Student: What are the two sequences?

Tutor: The target, a cyanobacterial Phage-Barnase-EndoU-ColicinE5/D-RelE like nuclease 2 domain-containing protein, is: MTTAATFYCPHLNANITLSRSRAQHIIEQHPHTWPDFRTEIAATLANPDRIFPSKSDPEAQQFVKWFNTIRTGRYMIVIVVSQNDLDRHWIITAYTMRKLPKHKQYRT

The starting binder, a nanobody numbered sequentially along its chain, is: EVQLVESGGGLVQAGGSLRLSCVASGITVSDSALAWYRQPPGNERDWVATIVDDYISYADSVKGRFTVSRDNAKNTLYLQMNSLEPEDTATYYCWDMEREIWGQGTLVTVSS

Structure prediction before any mutation:
């Protein structure tokens, strides 16, 4: 079994996969994020506040959304890699943070 | 603390080959989402290749000439560059996608 979850993303007009190996990465590296914040991850991919593409022709995007409900209020960050030729998209990692770095505070 | 250290750059003639190394500490290369970027003189950094788990992707300009690999025992990411052209001249960086950390870079100069 290779898939832990699937999320629809309107921005990509496609489903995004979380593999079991990437889910385990999140469990190990970001305590209390997966599966605890599954709903918040889904909402971030469905209706992000901002999306930050990587540099020119990057296959990675960071989906960002604020949640008052994550403890004292935190951003959810979901990093997605896309193989656009094949319409395949998957979550690399997800985590929360209180404050975005300055360069990420401006726009989607 | 996470650190990425590139090496292997140098001067090479067109048509030649080089292998770049990126030695990591503070992370496990086999578990990490890593990329190679390059910055030609006077230009912005351009994406070269990404590796995460069993997925590897290349920029069109390097497909068929460059190969990414890992040596998990040495915690090292490699970029094998073949059939080098003068337009491949750049400083090459490895990049940790999740932690947004760059290495110091290694200069590759390709002469005709």
């Amino acid at each position: 079994m290779t898939t832990a979850a699937t999320f629809y993303c309107p921005h990509l007009n496609a489903n995004i996969t979380l593999s079991r190996s990437r889910a385990q990465h999140i469990i190990e590296q970001h305590p209390h994020t997966w599966p605890d914040f599954r709903t918040e991850i889904a909402a971030t991919l469905a209706n992000p506040d901002r999306i930050f593409p990587s540099k020119s022709d990057p296959e990675a995007q960071q989906f960002v959304k604020w949640f008052n409900t994550i403890r004292t209020g935190r951003y959810m960050i979901v990093i997605v890699v896309s193989q656009n030729d094949l319409d395949r998209h998957w979550i690399i990692t997800a985590y929360t943070m209180r404050k975005l770095p300055k360069h990420k505070q401006y726009r989607t | 603390e996470v650190q990425l250290v590139e090496s292997g750059g140098g001067l090479v003639q067109a048509g030649g080959s080089l292998r770049l190394s990126c030695v990591a500490s503070g992370i496990t290369v086999s578990d990490s989402a890593l990329a190679w970027y390059r910055q030609p003189p006077g230009n912005e950094r351009d994406w070269v290749a990404t590796i995460v788990d069993d997925y590897i992707s290349y920029a069109d300009s390097v497909k068929g000439r460059f190969t990414v690999s890992r040596d998990n025992a040495k915690n090292t990411l490699y970029l094998q560059m073949n059939s080098l052209e003068p337009e491949d001249t750049a400083t090459y960086y490895c990049w940790d996608m999740e932690r947004e950390i760059w290495g110091q870079g290694t200069l590759v100069t390709v002469s005709s």

Student: Where do they meet?

Tutor: The target presents helical residues Ser21, Arg22, His25 and Gln29, loop residues His30 and Glu59, and strands carrying Gln62, Ile79, Val81, Gln83, Trp90, Ile92 and Thr93. The binder approaches mainly with its three CDR loops. Every structure and outcome here is a computed prediction, with no lab measurement behind it.

Student: The first round makes Met97Leu and Glu98Ala in the binder's CDR3. Is affinity predicted to rise?

Tutor: No, it falls sharply. Met97 lies against the target's Ala60, Ile79 and Val81, while Glu98 hydrogen-bonds to its His25, His30 and Thr93. The variant has no reliable placement. Alanine cannot make those bonds, but either mutation could be responsible.

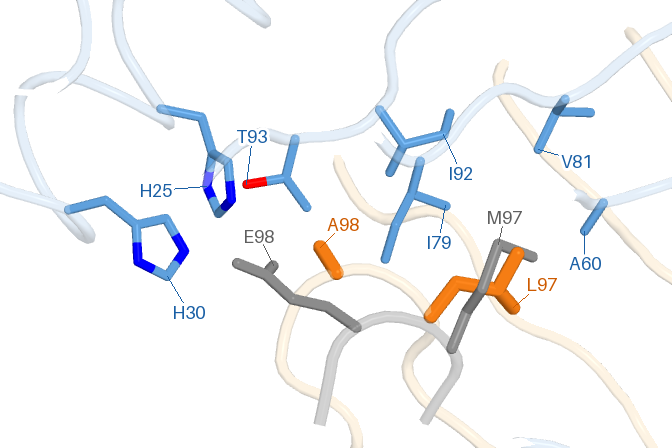
Met97Leu and Glu98Ala near target His25, His30, Val81 and Thr93, with old side chains gray, new ones orange and target residues blue. Dashes in these pictures mark polar contacts in a single prediction; the text counts only contacts that most of the models share.

Student: Is Met97Ala with Glu100Gln, also in CDR3, predicted to be the better binder?

Tutor: No, far worse, again without a trustworthy pose. Alanine removes most of Met97's hydrophobic bulk, and glutamine lacks the charge Glu100 pairs with target Lys104. Both may matter. The start remains the working design.

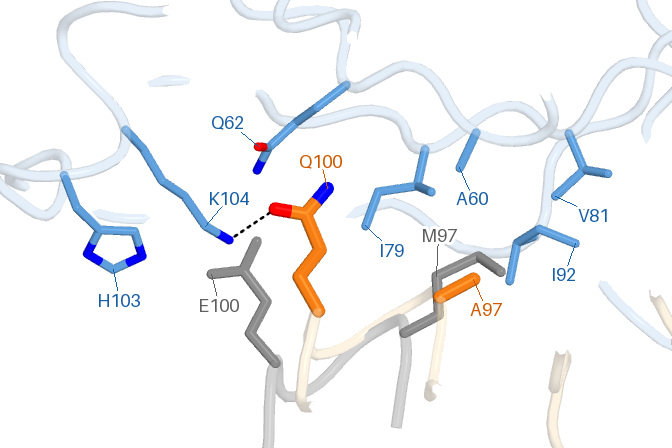
Met97Ala and Glu100Gln near target Ala60, Gln62, Ile79, Val81 and Lys104.

Student: True or false: Ser57Leu in CDR2, with Met97Ile, would cost predicted binding.

Tutor: False; it gains, and becomes the working design. Leu57 trades serine's hydrogen bond to target Glu59 for packing against Gln83 and Trp90, while Ile97 only grazes its surroundings. The pose shifts: binder Ala33 meets Ile92 and Asp53 bonds to Ser21, but Tyr55 leaves Glu59, Val81 and Gln83. Covering Trp90 may help, though neither mutation can be credited alone.

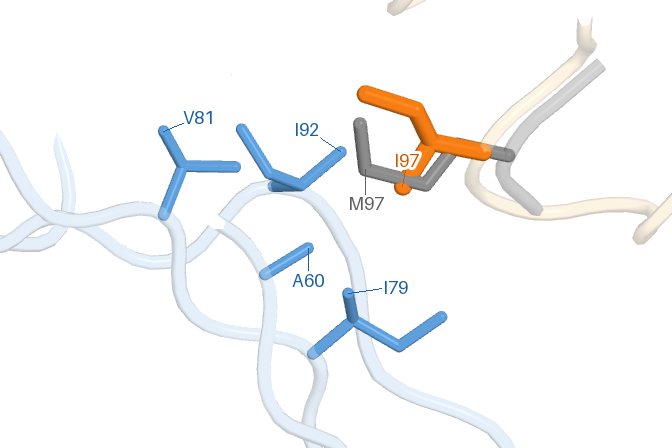
Met97Ile near target Ala60, Ile79, Val81 and Ile92.

Student: Does Glu100Gln alone enhance predicted affinity over that design?

Tutor: No, it diminishes it. Glu100 has a hydrogen bond to target Gln62 and a salt bridge with Lys104, whereas glutamine turns to Tyr106. The two are similar in shape, so the charge probably matters.

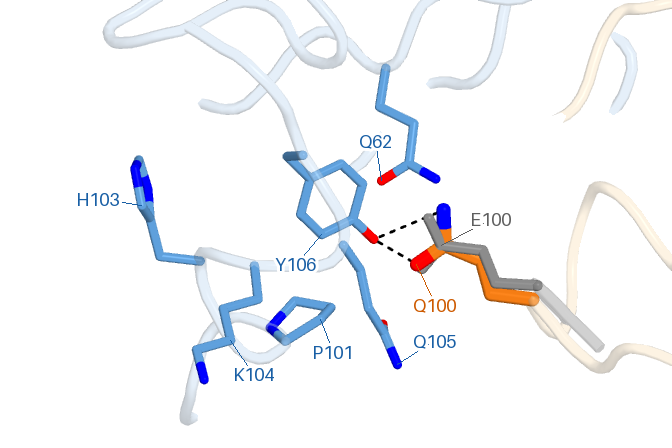
Glu100Gln near target Gln62, Lys104 and Tyr106.

Student: Is Glu98Asn predicted to bind better?

Tutor: No, much worse, with no dependable pose. Asparagine is shorter and neutral, so it probably cannot span the target's His25, His30 and Thr93 as glutamate does.

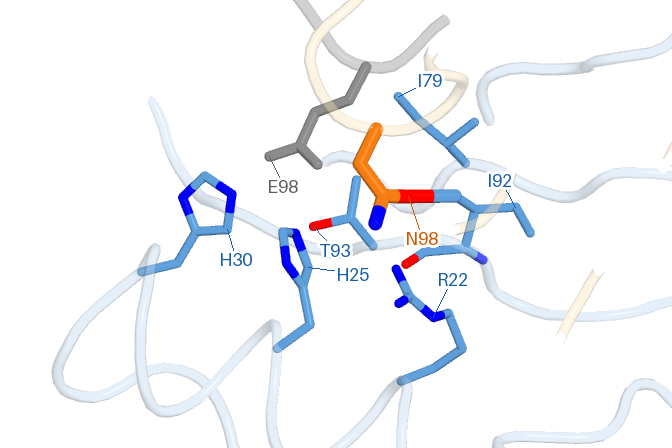
Glu98Asn near target His25, His30 and Thr93.

Student: True or false: Arg99Leu with Glu100Thr in CDR3 would weaken modelled binding.

Tutor: True. Arg99 only brushes target Gln29, and leucine finds no lasting partner. Thr100 bonds to His103 in place of Gln62 and Lys104, and binder Asp31 stops packing against His25. Losing the acid could explain it, but Arg99Leu may contribute.

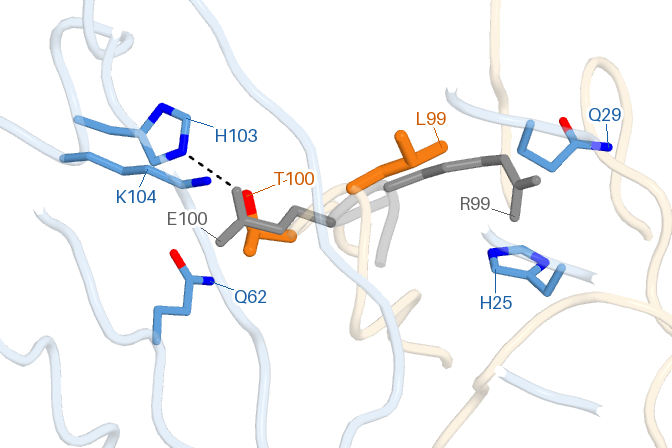
Arg99Leu and Glu100Thr near target Gln29, Gln62, His103 and Lys104.

Student: Does Asp53Glu in CDR2 raise predicted affinity?

Tutor: No, it lowers it. Asp53 hydrogen-bonds to target Ser21 and forms a salt bridge with Arg22. Glutamate bonds to Ser19 and Ser21 but misses Arg22, and binder Val52 loses Arg22 and Trp90. The right charge apparently needs the right length.

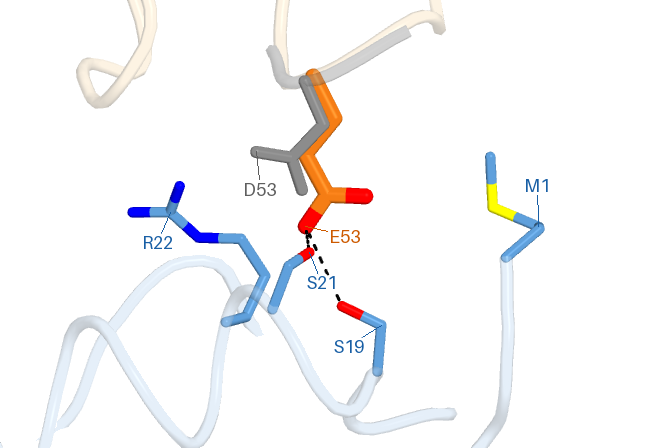
Asp53Glu near target Ser19, Ser21 and Arg22.

Student: Is Asp31Arg, in CDR1, the better binder in the predictions?

Tutor: No, worse. Asp31 holds target Arg22 through a backbone hydrogen bond and a salt bridge, and also bonds to His25. Arginine pairs with Glu28 instead, and binder Val52 and Asp53 stop packing against Arg22. The new ion pair seems a poor exchange.

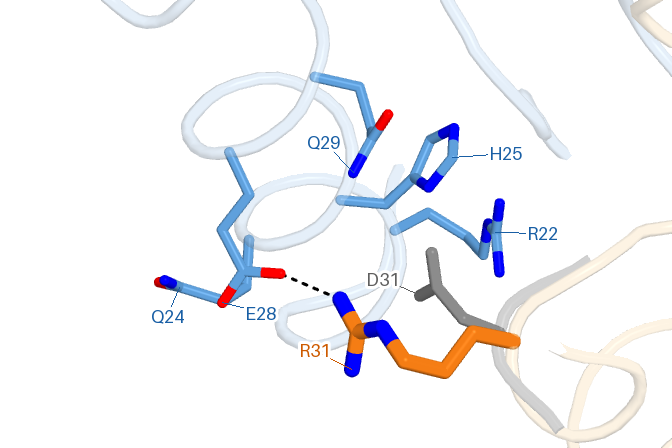
Asp31Arg near target Arg22, His25 and Glu28.

Student: True or false: the neutral Asp31Gln would also cost predicted binding.

Tutor: True. Glutamine only skims target Arg22 and His25, and binder Val52 loses Trp90. Avoiding a positive charge is not enough; the short acid itself seems to suit this helix.

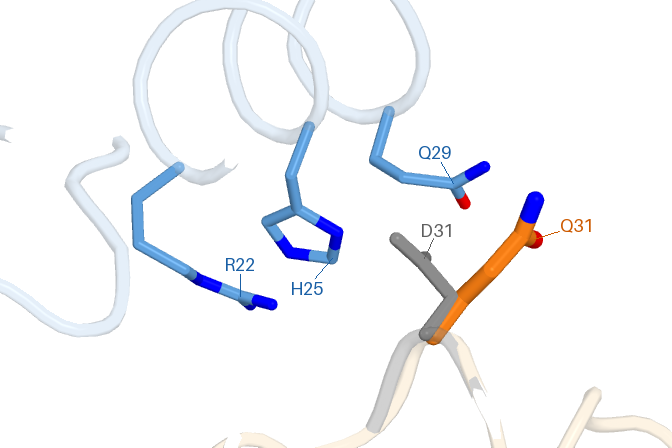
Asp31Gln near target Arg22, His25 and Gln29.

Student: Does Ala33Pro in CDR1 enhance computed affinity?

Tutor: No, it drops steeply. Proline rests on target Ile92 just as alanine does, but the pose moves and binder Val52 loses Trp90. Proline restricts the backbone and lacks an amide hydrogen, so it may distort the loop.

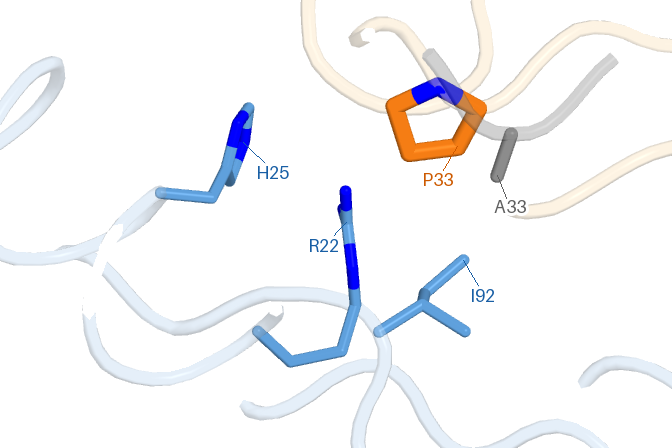
Ala33Pro near target Arg22, His25 and Ile92.

Student: Is Glu98Tyr predicted to be an improvement?

Tutor: No, it is far worse, and the binder's position becomes uncertain. A bulky ring with one hydroxyl probably cannot replace the carboxylate among target His25, His30 and Thr93.

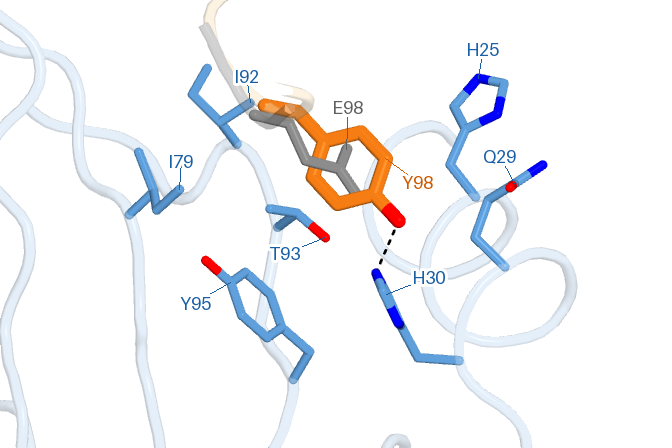
Glu98Tyr near target His25, His30, Ile79 and Thr93.

Student: True or false: Asp53Ile would reduce predicted binding.

Tutor: True, heavily. Isoleucine lies against target Ser21 and Arg22 but offers neither hydrogen bond nor charge, so touching them appears insufficient. Binder Val52 loses Trp90, and a new bond from Glu100 to target His103 does not compensate.

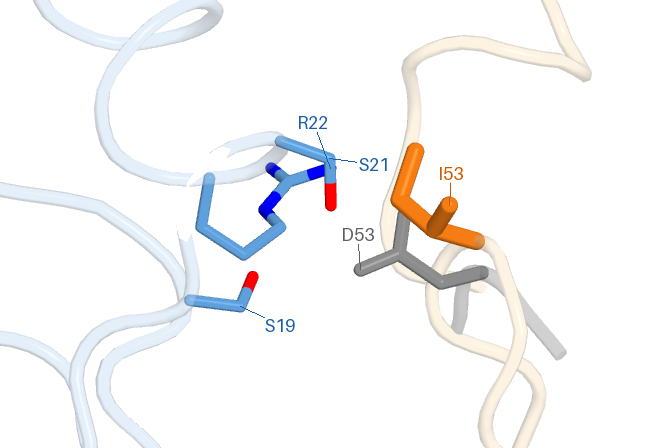
Asp53Ile near target Ser19, Ser21 and Arg22.

Student: Does Leu57Trp show enhanced predicted affinity?

Tutor: Yes, and it becomes the working design. Tryptophan keeps leucine's contacts with target Gln83 and Trp90 and adds Val81. Binder Ile97 now packs on Val81 too, although Val52 leaves Arg22. The broad ring probably covers this largely nonpolar patch more fully.

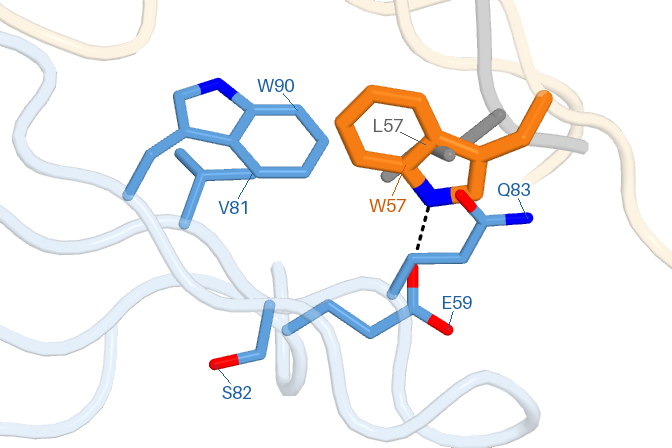
Leu57Trp near target Val81, Ser82, Gln83 and Trp90.

Student: Is Asp53Val predicted to improve on that?

Tutor: No, it is worse. Valine hardly reaches target Ser21 and Arg22, giving up the hydrogen bond and salt bridge. Glutamate, isoleucine and valine all forfeit that ion pair, a likely shared cause.

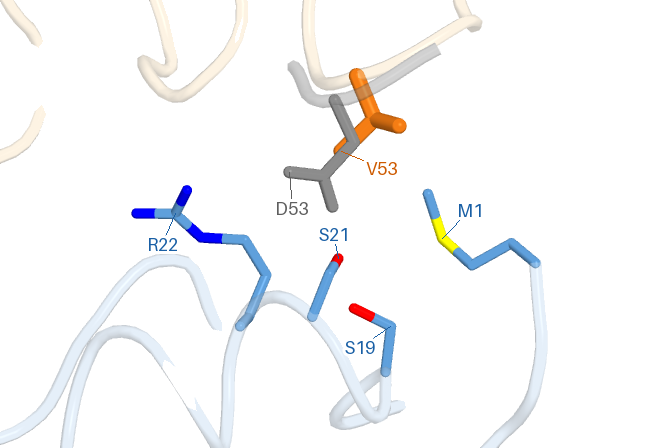
Asp53Val near target Ser19, Ser21 and Arg22.

Student: True or false: Tyr55Phe in CDR2, with Glu98Asp, would cost modelled binding.

Tutor: True, a great deal, and no convincing pose emerges. Tyr55, which lies against target Met1 and Trp90, loses its hydroxyl. Asp98 keeps the charge but may fall short of His25, His30 and Thr93. The two effects cannot be separated.

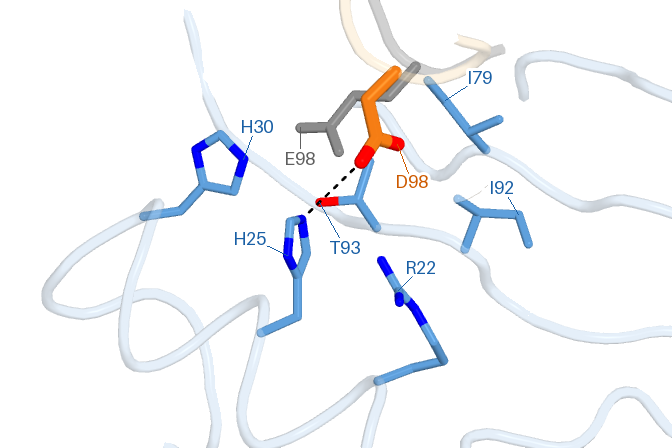
Glu98Asp near target His25, His30, Ile79 and Thr93.

Student: Does Ser32Ala in CDR1 increase predicted affinity?

Tutor: Yes, and it is carried forward as the working design. Neither serine nor alanine makes lasting contact with the target, so the contacts do not explain the gain.

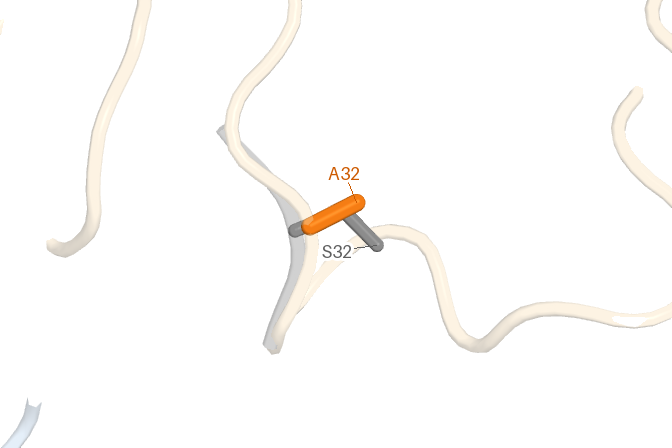
Ser32Ala, with no target residue close enough to be drawn.

Student: Is Val52Ile in CDR2, with Glu100Lys, predicted to bind better?

Tutor: No, far worse. Ile52 keeps target Ile92 and adds Val81, while Lys100 abandons Gln62 to lie against Tyr106. Binder Tyr37, Asp53 and Trp95 gain packing, and Trp57 loses target Ser82. Reversing the charge near Lys104 is a plausible cause, but Val52Ile is not tested alone.

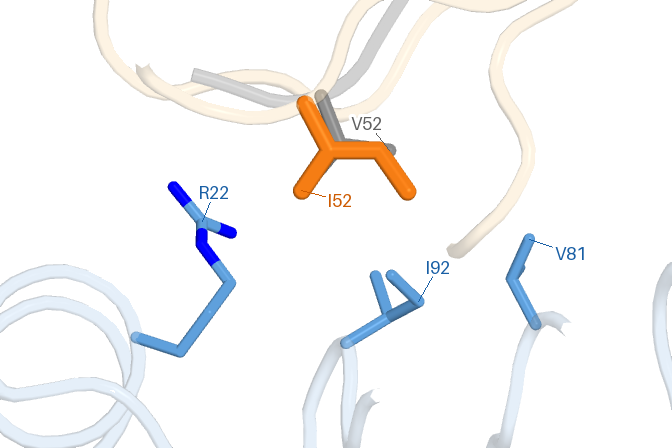
Val52Ile near target Arg22, Val81 and Ile92.

Student: True or false: Glu98Tyr, now in the design with Trp57 and Ala32, would cost predicted binding.

Tutor: True, and the loss is large. Tyrosine settles against target His25, Ile79, Ile92 and Thr93, but keeps only the hydrogen bond to His25. Extra packing apparently cannot replace the bonds to His30 and Thr93.

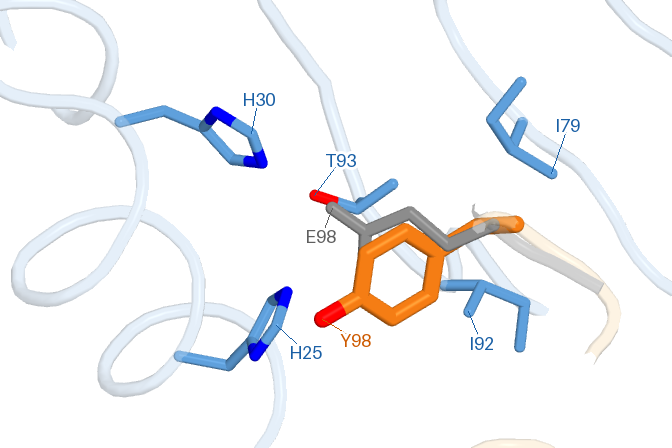
Glu98Tyr near target His25, His30, Ile79, Ile92 and Thr93.

Student: Which design is best overall?

Tutor: The one carrying Ser32Ala, Ser57Trp and Met97Ile. It has a confidently modelled interface and is predicted to bind far better than the start: EVQLVESGGGLVQAGGSLRLSCVASGITVSDAALAWYRQPPGNERDWVATIVDDYIWYADSVKGRFTVSRDNAKNTLYLQMNSLEPEDTATYYCWDIEREIWGQGTLVTVSS

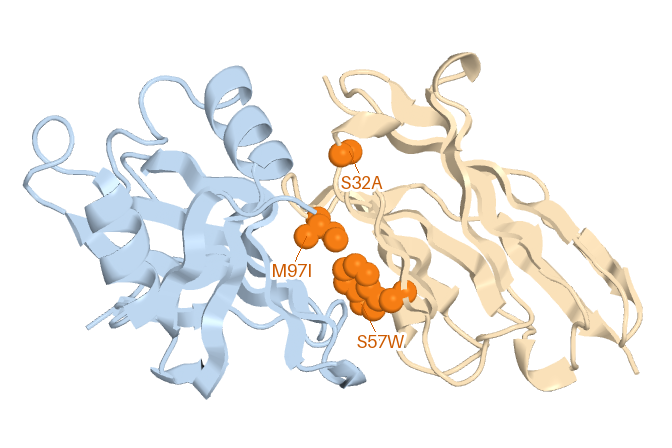
The final complex, with the target pale blue, the binder pale orange and side chains that differ from the start as orange spheres.

Student: So what does this target want from a binder?

Tutor: The predictions favor acids of particular lengths at its polar sites: Glu98 among target His25, His30 and Thr93, Asp53 at Ser21 and Arg22, Asp31 at Arg22 and His25, and Glu100 at Gln62. Every variant replacing one of them fares worse, and those changing Glu98 always much worse.

On the strands, they favor nonpolar cover: a large aromatic at binder position 57 over target Val81, Gln83 and Trp90, with Ile97 beside Val81, and Ala33 and Val52 on Ile92. Alanine is preferred to serine at binder position 32, for reasons that remain unclear. Avoid proline at 33, and avoid neutralizing, reversing or resizing those acids, even when the replacement finds new contacts.